# A nanobody against a SPOR domain-containing protein

The surface this nanobody covers on its target, a SPOR domain-containing protein, takes in a tyrosine- and methionine-bearing loop, the start of the following helix, and a strand that runs into another loop. All structures and outcomes here are computed by structure prediction, with no experimental check.

Target sequence: MDTKPIRVDYMNGDYNNAYDLITEAGVKIVYKTVAGVEPYHATIHLGTVEDQDEATKLLEESGIGWSLPTPFY

Starting nanobody: QVQLQESGGGLVQAGGSLRLSCAASGSISSLDLLGWYRQAPGKLRELVAAITRGGTTYYADSVKGRFTISRDNAKNTVYLQMNSLKAEDTAVYYCNALDIRNGDFDGYWGQGTQVTVSS

Here is the predicted structure of the unmutated complex.
């Protein structure tokens, strides 16, 4: 099914911090990906817009930058 | 699958030095990124230093000039030389390896080693 992605930087530690914050809040991550070029980035896929909204709010409250990935591969 | 084990942490006075080691259970020569991260109580984990497969290094601004990351592929070990240590360097230090070609999105992490810098 379609997912609701958020993109975070990998190499500076933001991905790991984001992953921990989201999962500790009880929000389910459907899957995640990491791009293979520097500076590497991770895309976290949530199941619903509500989960995506909660995840992005958690990141903003913690000072972690995020973006919406482009729709192209 | 690579397992990572950190060592070399401990208590040190400000201005002192420590060398952290991260021993891998397998080859590190093909891993895309090897790095050291640290986490102080109540804070988010942050990058300290990273080294790519090609040998390019990256450092947090707070450690530039004081810390050096290196790798020894023959020994499957990554090092962090920490000089001119400050109280603000106190944290648990974690070793990390990223192997994107195997689809591992979480990477491999060690259990961490405590570094405590006293004044």
């Amino acid at each position: 099914m379609d997912t609701k992605p958020i993109r975070v930087d990998y190499m500076n530690g933001d991905y790991n911090n984001a992953y921990d914050l989201i999962t500790e809040a009880g929000v389910k991550i459907v899957y995640k990906t990491v791009a293979g070029v520097e500076p590497y980035h991770a895309t976290i896929h949530l199941g619903t817009v509500e989960d995506q909204d909660e995840a992005t709010k958690l990141l903003e409250e913690s000072g972690i930058g995020w973006s919406l990935p482009t729709p192209f591969y | 699958q690579v397992q990572l084990q950190e060592s070399g942490g401990g208590l040190v006075q400000a201005g002192g030095s420590l060398r952290l080691s991260c021993a891998a259970s397998g080859s590190i020569s093909s891993l895309d990124l090897l790095g050291w991260y640290r986490q102080a109580p109540g804070k988010l984990r942050e990058l300290v230093a990273a080294i790519t497969r090609g040998g390019t290094t990256y450092y947090a601004d707070s450690v530039k000039g004081r810390f050096t990351i290196s790798r020894d592929n023959a020994k499957n070990t990554v090092y962090l030389q920490m000089n001119s240590l400050k109280a603000e360097d106190t944290a648990v230090y974690y070793c990390n390896a990223l192997d994107i070609r195997n689809g591992d999105f979480d990477g491999y992490w060690g259990q961490g080693t405590q570094v405590t810098v006293s004044s």

Numbering is sequential along each chain, not by an antibody scheme. Mutations are always in the binder, and each variant is made from and compared with the reference, the best design so far.

At the start, the binder's framework residues Y37, L44, R45, L47 and W109 meet the target mainly between M11 and N17. CDR1 and CDR2 reach target M11, E38 and Y40, while CDR3 lies along target K32 to G36.

## CDR3 and the target strand

N96K/D106F, both in CDR3, is predicted to impair binding severely. Binder N96 only grazes target Y10, but D106 forms a salt bridge with target K32 and a hydrogen bond to target Y15. Phenylalanine can make neither, and lysine adds charge beside an aromatic ring. The model cannot place this variant reliably, so either mutation may be responsible.

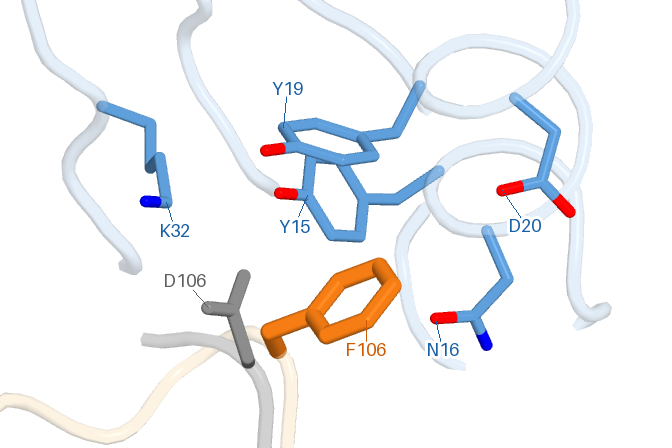
D106F near target Y15, N16, Y19, D20 and K32, with the old side chain gray, the new one orange and target residues blue. Throughout, dashed lines are the polar contacts of just the one model drawn; the description keeps to bonds found in a majority of the models.

L33K/F105L is predicted to impair binding. In the reference, L33 of CDR1 rests against target M11 and Y40, and F105 of CDR3 covers target T33 and V34. The variant's position is uncertain, but a charge in the first site and a smaller side chain in the second could each disturb nonpolar packing.

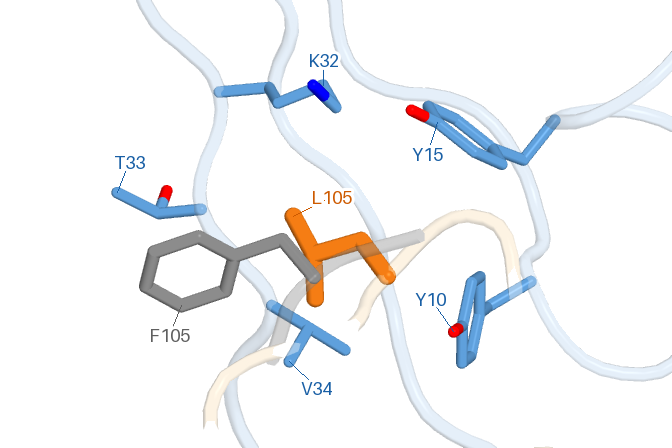
F105L with target Y10, Y15, K32, T33 and V34.

## CDR1, CDR2 and the target loops

With D32N/T52D, binding is predicted to improve greatly. In CDR1, D32 hardly reaches target Y40, whereas N32 lies against target G36 and hydrogen-bonds to its backbone, while its own backbone bonds to Y40. An amide can donate a hydrogen bond where a carboxylate cannot, which may explain the fit. Position 52 in CDR2 merely shifts from brushing target E38 to brushing Y40, though its share is not isolated.

Elsewhere, binder L33 gains contact with target Y10, N96 hydrogen-bonds to that tyrosine, and I100 leaves target Y40. This variant becomes the reference.

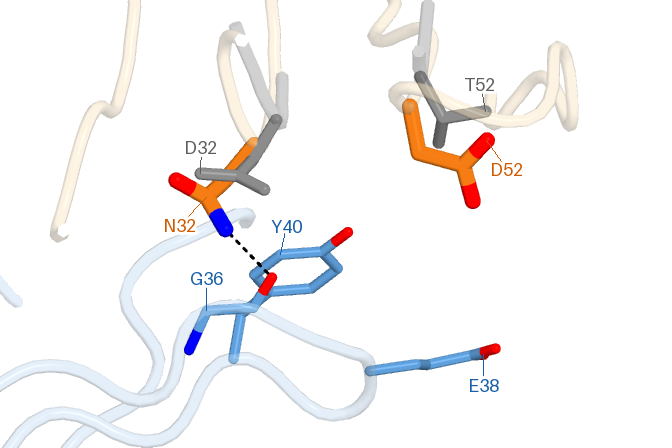
D32N and T52D with target G36, E38 and Y40.

For L33A/L98K, the prediction is a large impairment of binding. Both reference leucines touch target Y10 and Y40, with L33 also reaching M11 and L98, in CDR3, reaching V34. Alanine probably leaves a gap in this cluster and lysine brings charge into it, although no dependable complex is available to show this.

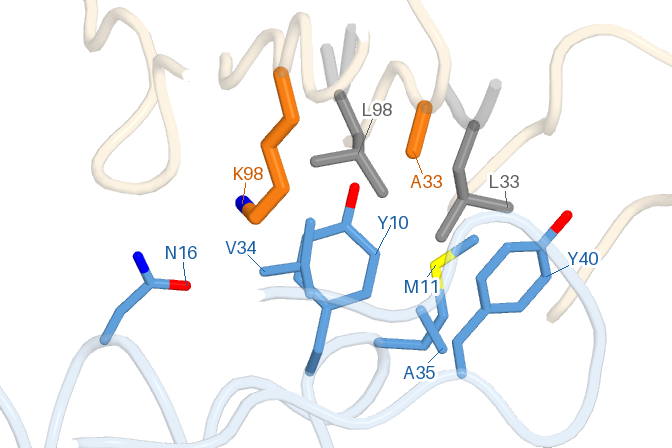
L98K and L33A with target Y10, M11, N16, V34, A35 and Y40.

T56K/Y58F/I100V is predicted to improve binding. In CDR2, T56 has no lasting contact, but the longer, positive K56 forms a salt bridge with target E38. F58 gives up the tyrosine's hydrogen bond to E38 and keeps its ring against E38 and M11. V100 in CDR3 meets target G36 as isoleucine does. The salt bridge is a plausible source of the gain, and all three mutations enter the reference together.

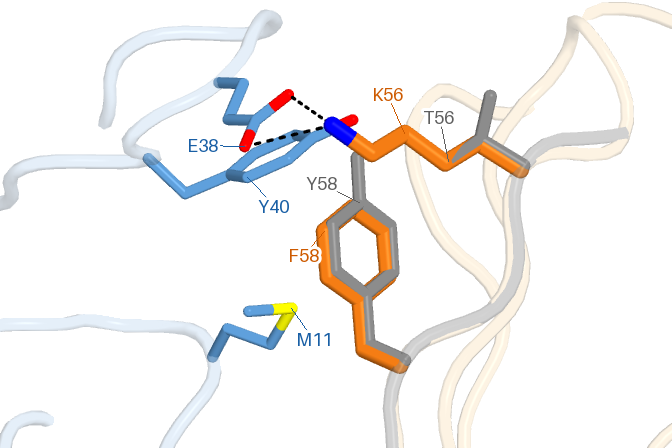
Y58F and T56K with target M11, E38 and Y40.

## The target's tyrosines and the neighbouring strand

L33V/N96Y is expected to impair binding sharply. Valine shortens the side chain that spans target Y10, M11 and Y40, and a bulky tyrosine replaces the amide bonded to Y10. Lost packing and crowding are both possible, since the model finds no trustworthy arrangement.

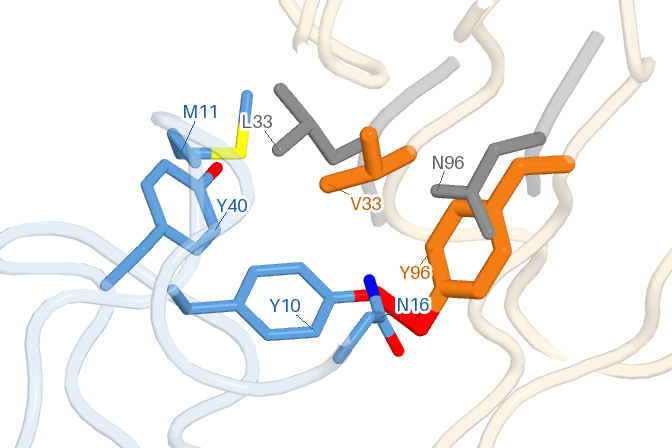
L33V and N96Y with target Y10, M11, N16 and Y40.

Binding is predicted to be impaired by V100L/F105Y. L100 still touches target G36, and Y105 still covers target K32, T33 and V34. A backbone hydrogen bond that F105 makes to target Y15 in this reference disappears, perhaps because the ring shifts to accommodate its hydroxyl.

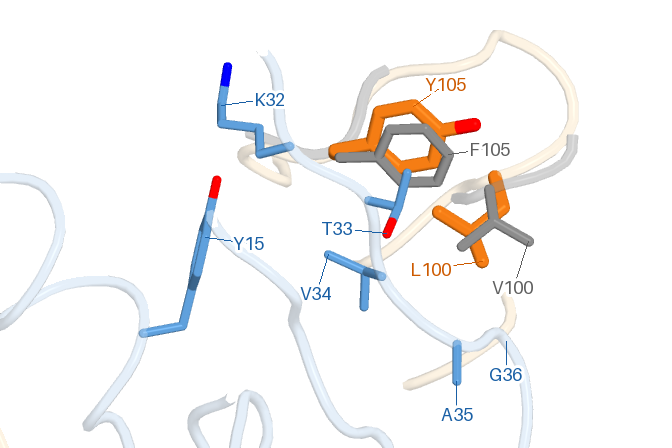
F105Y and V100L with target Y15, K32, T33, V34, A35 and G36.

D52E/F58Y/F105Y is predicted to impair binding heavily. The longer E52 lies against target Y40 and hydrogen-bonds to it, but brings its negative charge close to target E38. Y58 recovers its bond to E38, while Y105 retains only a faint contact with target V34, and binder N32 loses its backbone bond to Y40. Repulsion and poorer strand coverage probably outweigh the additions, which include binder R45 against target N16 and D106 against target K32.

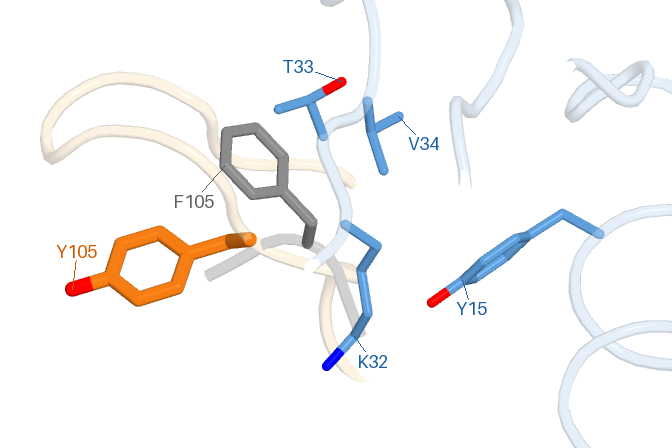
F105Y with target Y15, K32, T33 and V34.

The CDR3 pair D106E/G107I is predicted to improve binding. G107 scarcely meets target Y10, whereas isoleucine supplies a nonpolar surface against both Y10 and Y15. E106 makes no persistent contact, so the salt bridge to target K32 is gone, as is the backbone bond from binder F105 to Y15. The new packing appears to more than compensate, and both mutations join the reference.

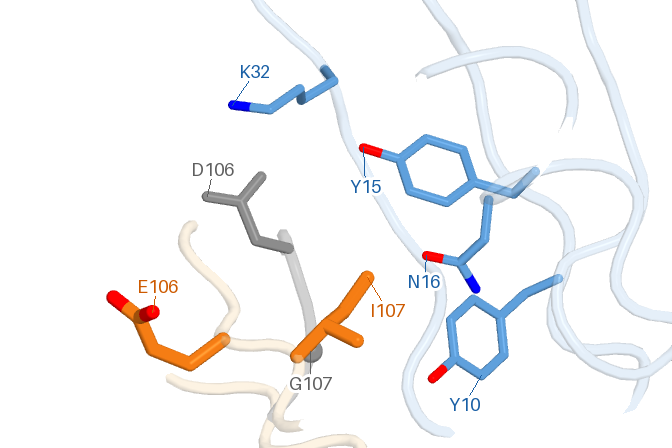
G107I and D106E with target Y10, Y15, N16 and K32.

N96G/L98I brings a large predicted impairment of binding. Glycine removes the hydrogen bond to target Y10, and I98 keeps Y10 but loses target V34 and Y40. Isoleucine branches closer to the backbone than leucine, so shape may matter as well as hydrophobicity. Binder N32, F105 and I107 also lose some packing, while D52 and F58 pick up target Y40 and V100 picks up V34.

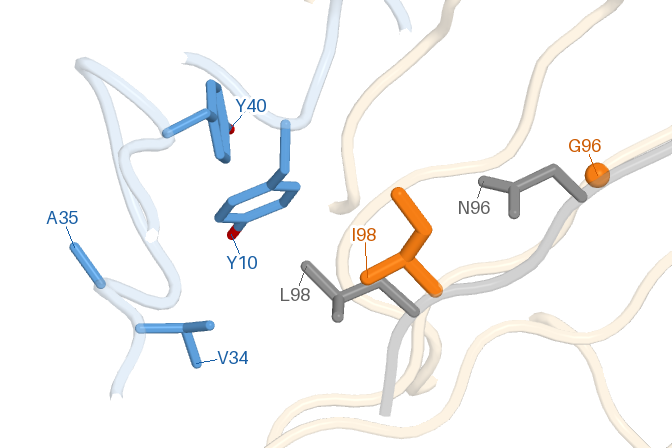
L98I and N96G with target Y10, V34, A35 and Y40.

L33Y/F105Y is predicted to impair binding badly. It puts a larger ring where leucine fits among target Y10, M11 and Y40, and adds a hydroxyl to the ring over the target strand. The complex is too uncertain to show which causes trouble.

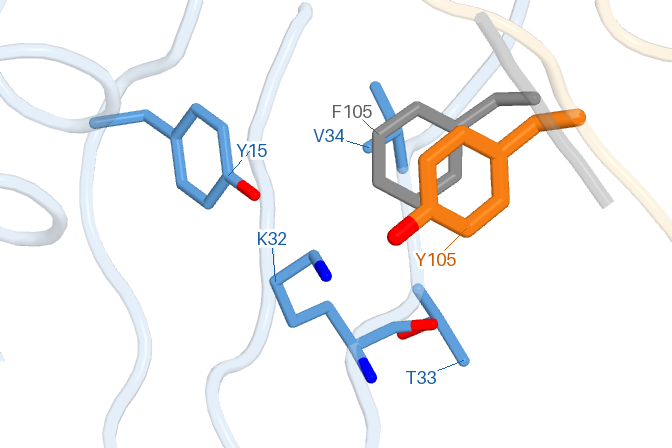
F105Y with target Y15, K32, T33 and V34.

## The target surface from Y10 to E38 and Y40

With D52F/N96F, predicted binding is greatly impaired. D52 only skims target Y40, so its contacts say little about the result. Phenylalanine at 96 cannot keep the side-chain hydrogen bond to target Y10, and either new ring might crowd its neighbours, but the variant is not placed with confidence.

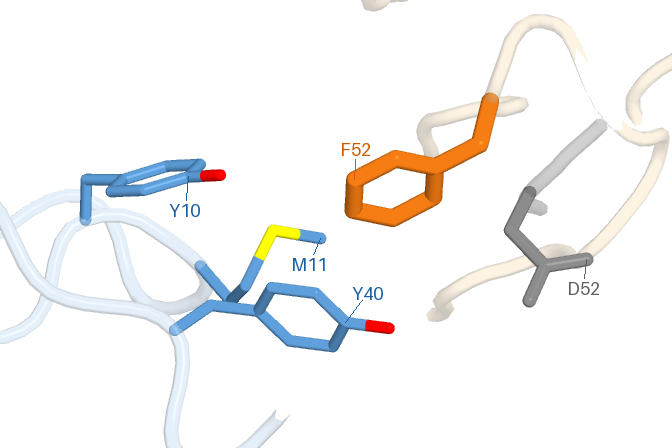
D52F with target Y10, M11 and Y40.

L33F/K56Q is predicted to impair binding substantially. F33 touches target Y10, M11 and Y40, just as leucine does. Neutral Q56 loses the salt bridge and hardly reaches target E38. That is the visible loss, although a poorer fit of the ring cannot be excluded.

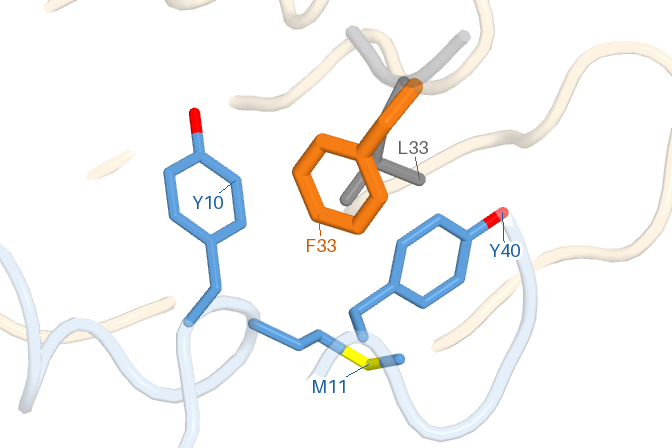
L33F with target Y10, M11 and Y40.

For L98A/F105S, the model predicts severely impaired binding. A98 holds target Y10 but no longer reaches V34 or Y40. S105 stays against target T33 and V34, bonding to K32 through its backbone and to the backbone of V34. Binder N32 leaves target G36, L44 leaves target I64, and D52 bonds to Y40 while nearing the like-charged E38. The new hydrogen bonds seem a poor exchange for nonpolar bulk.

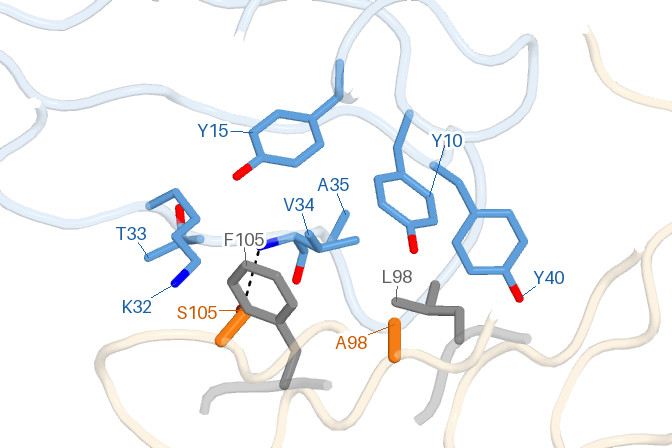
F105S and L98A with target Y10, Y15, K32, T33, V34, A35 and Y40.

D52V/L98F/I107F is expected to impair binding markedly. V52 just brushes target M11, F98 keeps target Y10 and V34 but loses Y40, and F107 adds target N16 to Y10 and Y15. Binder N32 comes away from target G36, and L33 from Y10. The larger rings may displace the binder, at a cost not recovered by new contacts such as a salt bridge between binder R45 and target D20.

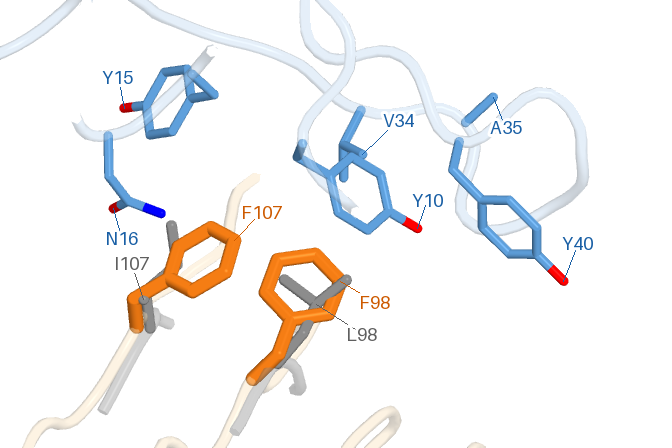
L98F and I107F with target Y10, Y15, N16, V34, A35 and Y40.

A large impairment of binding is predicted for L98E/I107T. Both replace nonpolar side chains that flank target Y10, one with a charge and the other with a smaller, polar group. Burying these would probably be costly, though the model gives no reliable structure to confirm it.

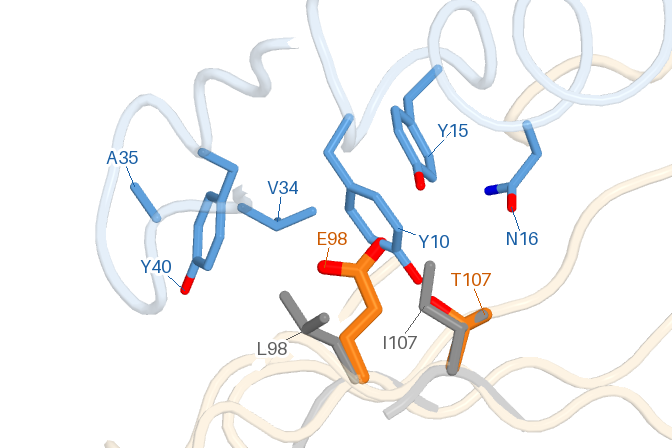
L98E and I107T, laid onto the reference pose, with target Y10, Y15, N16, V34, A35 and Y40.

D52T/K56T, which restores both starting threonines, is predicted to impair binding strongly. T52 grazes target E38, and T56 loses the salt bridge to it. Binder N32 and V100 both move from target G36 to Y40, while W109 gains a hydrogen bond to target N16. The result fits a role for K56, and leaves open that D52 helps indirectly.

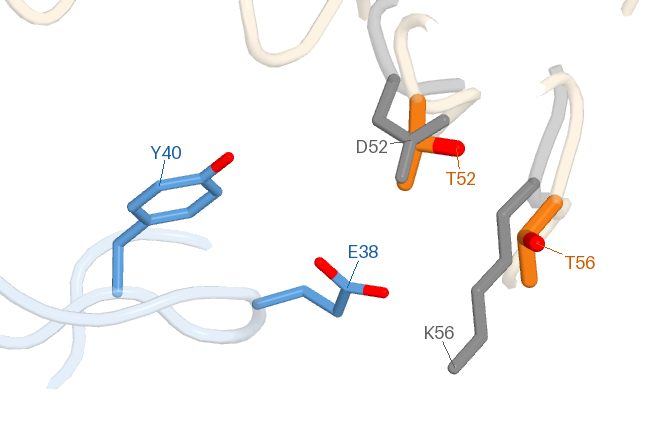
D52T and K56T with target E38 and Y40.

## The interface as a whole

The best design carries D32N/T52D/T56K/Y58F/I100V/D106E/G107I. Its interface is modelled with confidence, and its predicted binding is greatly improved over the start.

Final nanobody: QVQLQESGGGLVQAGGSLRLSCAASGSISSLNLLGWYRQAPGKLRELVAAIDRGGKTFYADSVKGRFTISRDNAKNTVYLQMNSLKAEDTAVYYCNALDVRNGDFEIYWGQGTQVTVSS

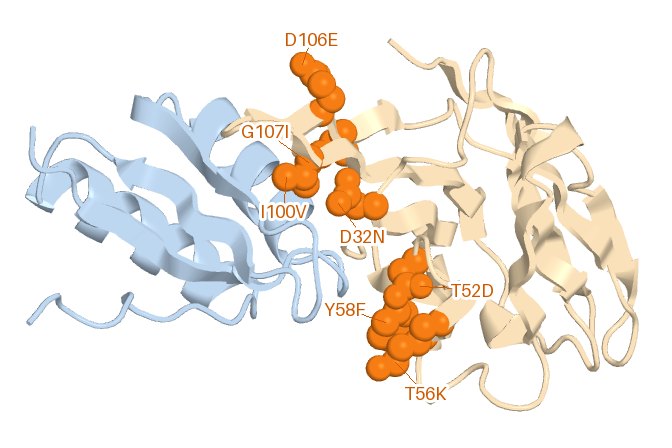
The final complex, with the target pale blue, the binder pale orange and side chains that differ from the start as orange spheres.

Every variant combines mutations, so preferences at single positions are inferences. The predictions favor a fitted nonpolar centre: leucines at binder positions 33 and 98 against target Y10, M11, V34 and Y40, isoleucine at 107 against Y10 and Y15, and phenylalanine at 105 over the strand. Binder F58 and the framework residues Y37 and L47 cover target M11.

Around that centre, they favor N32 bonding to the backbone of target G36 with V100 alongside, N96 bonding to target Y10, and a positive K56 paired with target E38. Aspartate is retained at 52 despite little direct contact, whereas the salt bridge from position 106 appears dispensable when I107 is present.

The predictions argue against resizing or charging either central leucine, replacing N96 or F105, removing the charge at 56, and extending an acid toward target E38. They give no reason to trade the central packing for extra hydrogen bonds.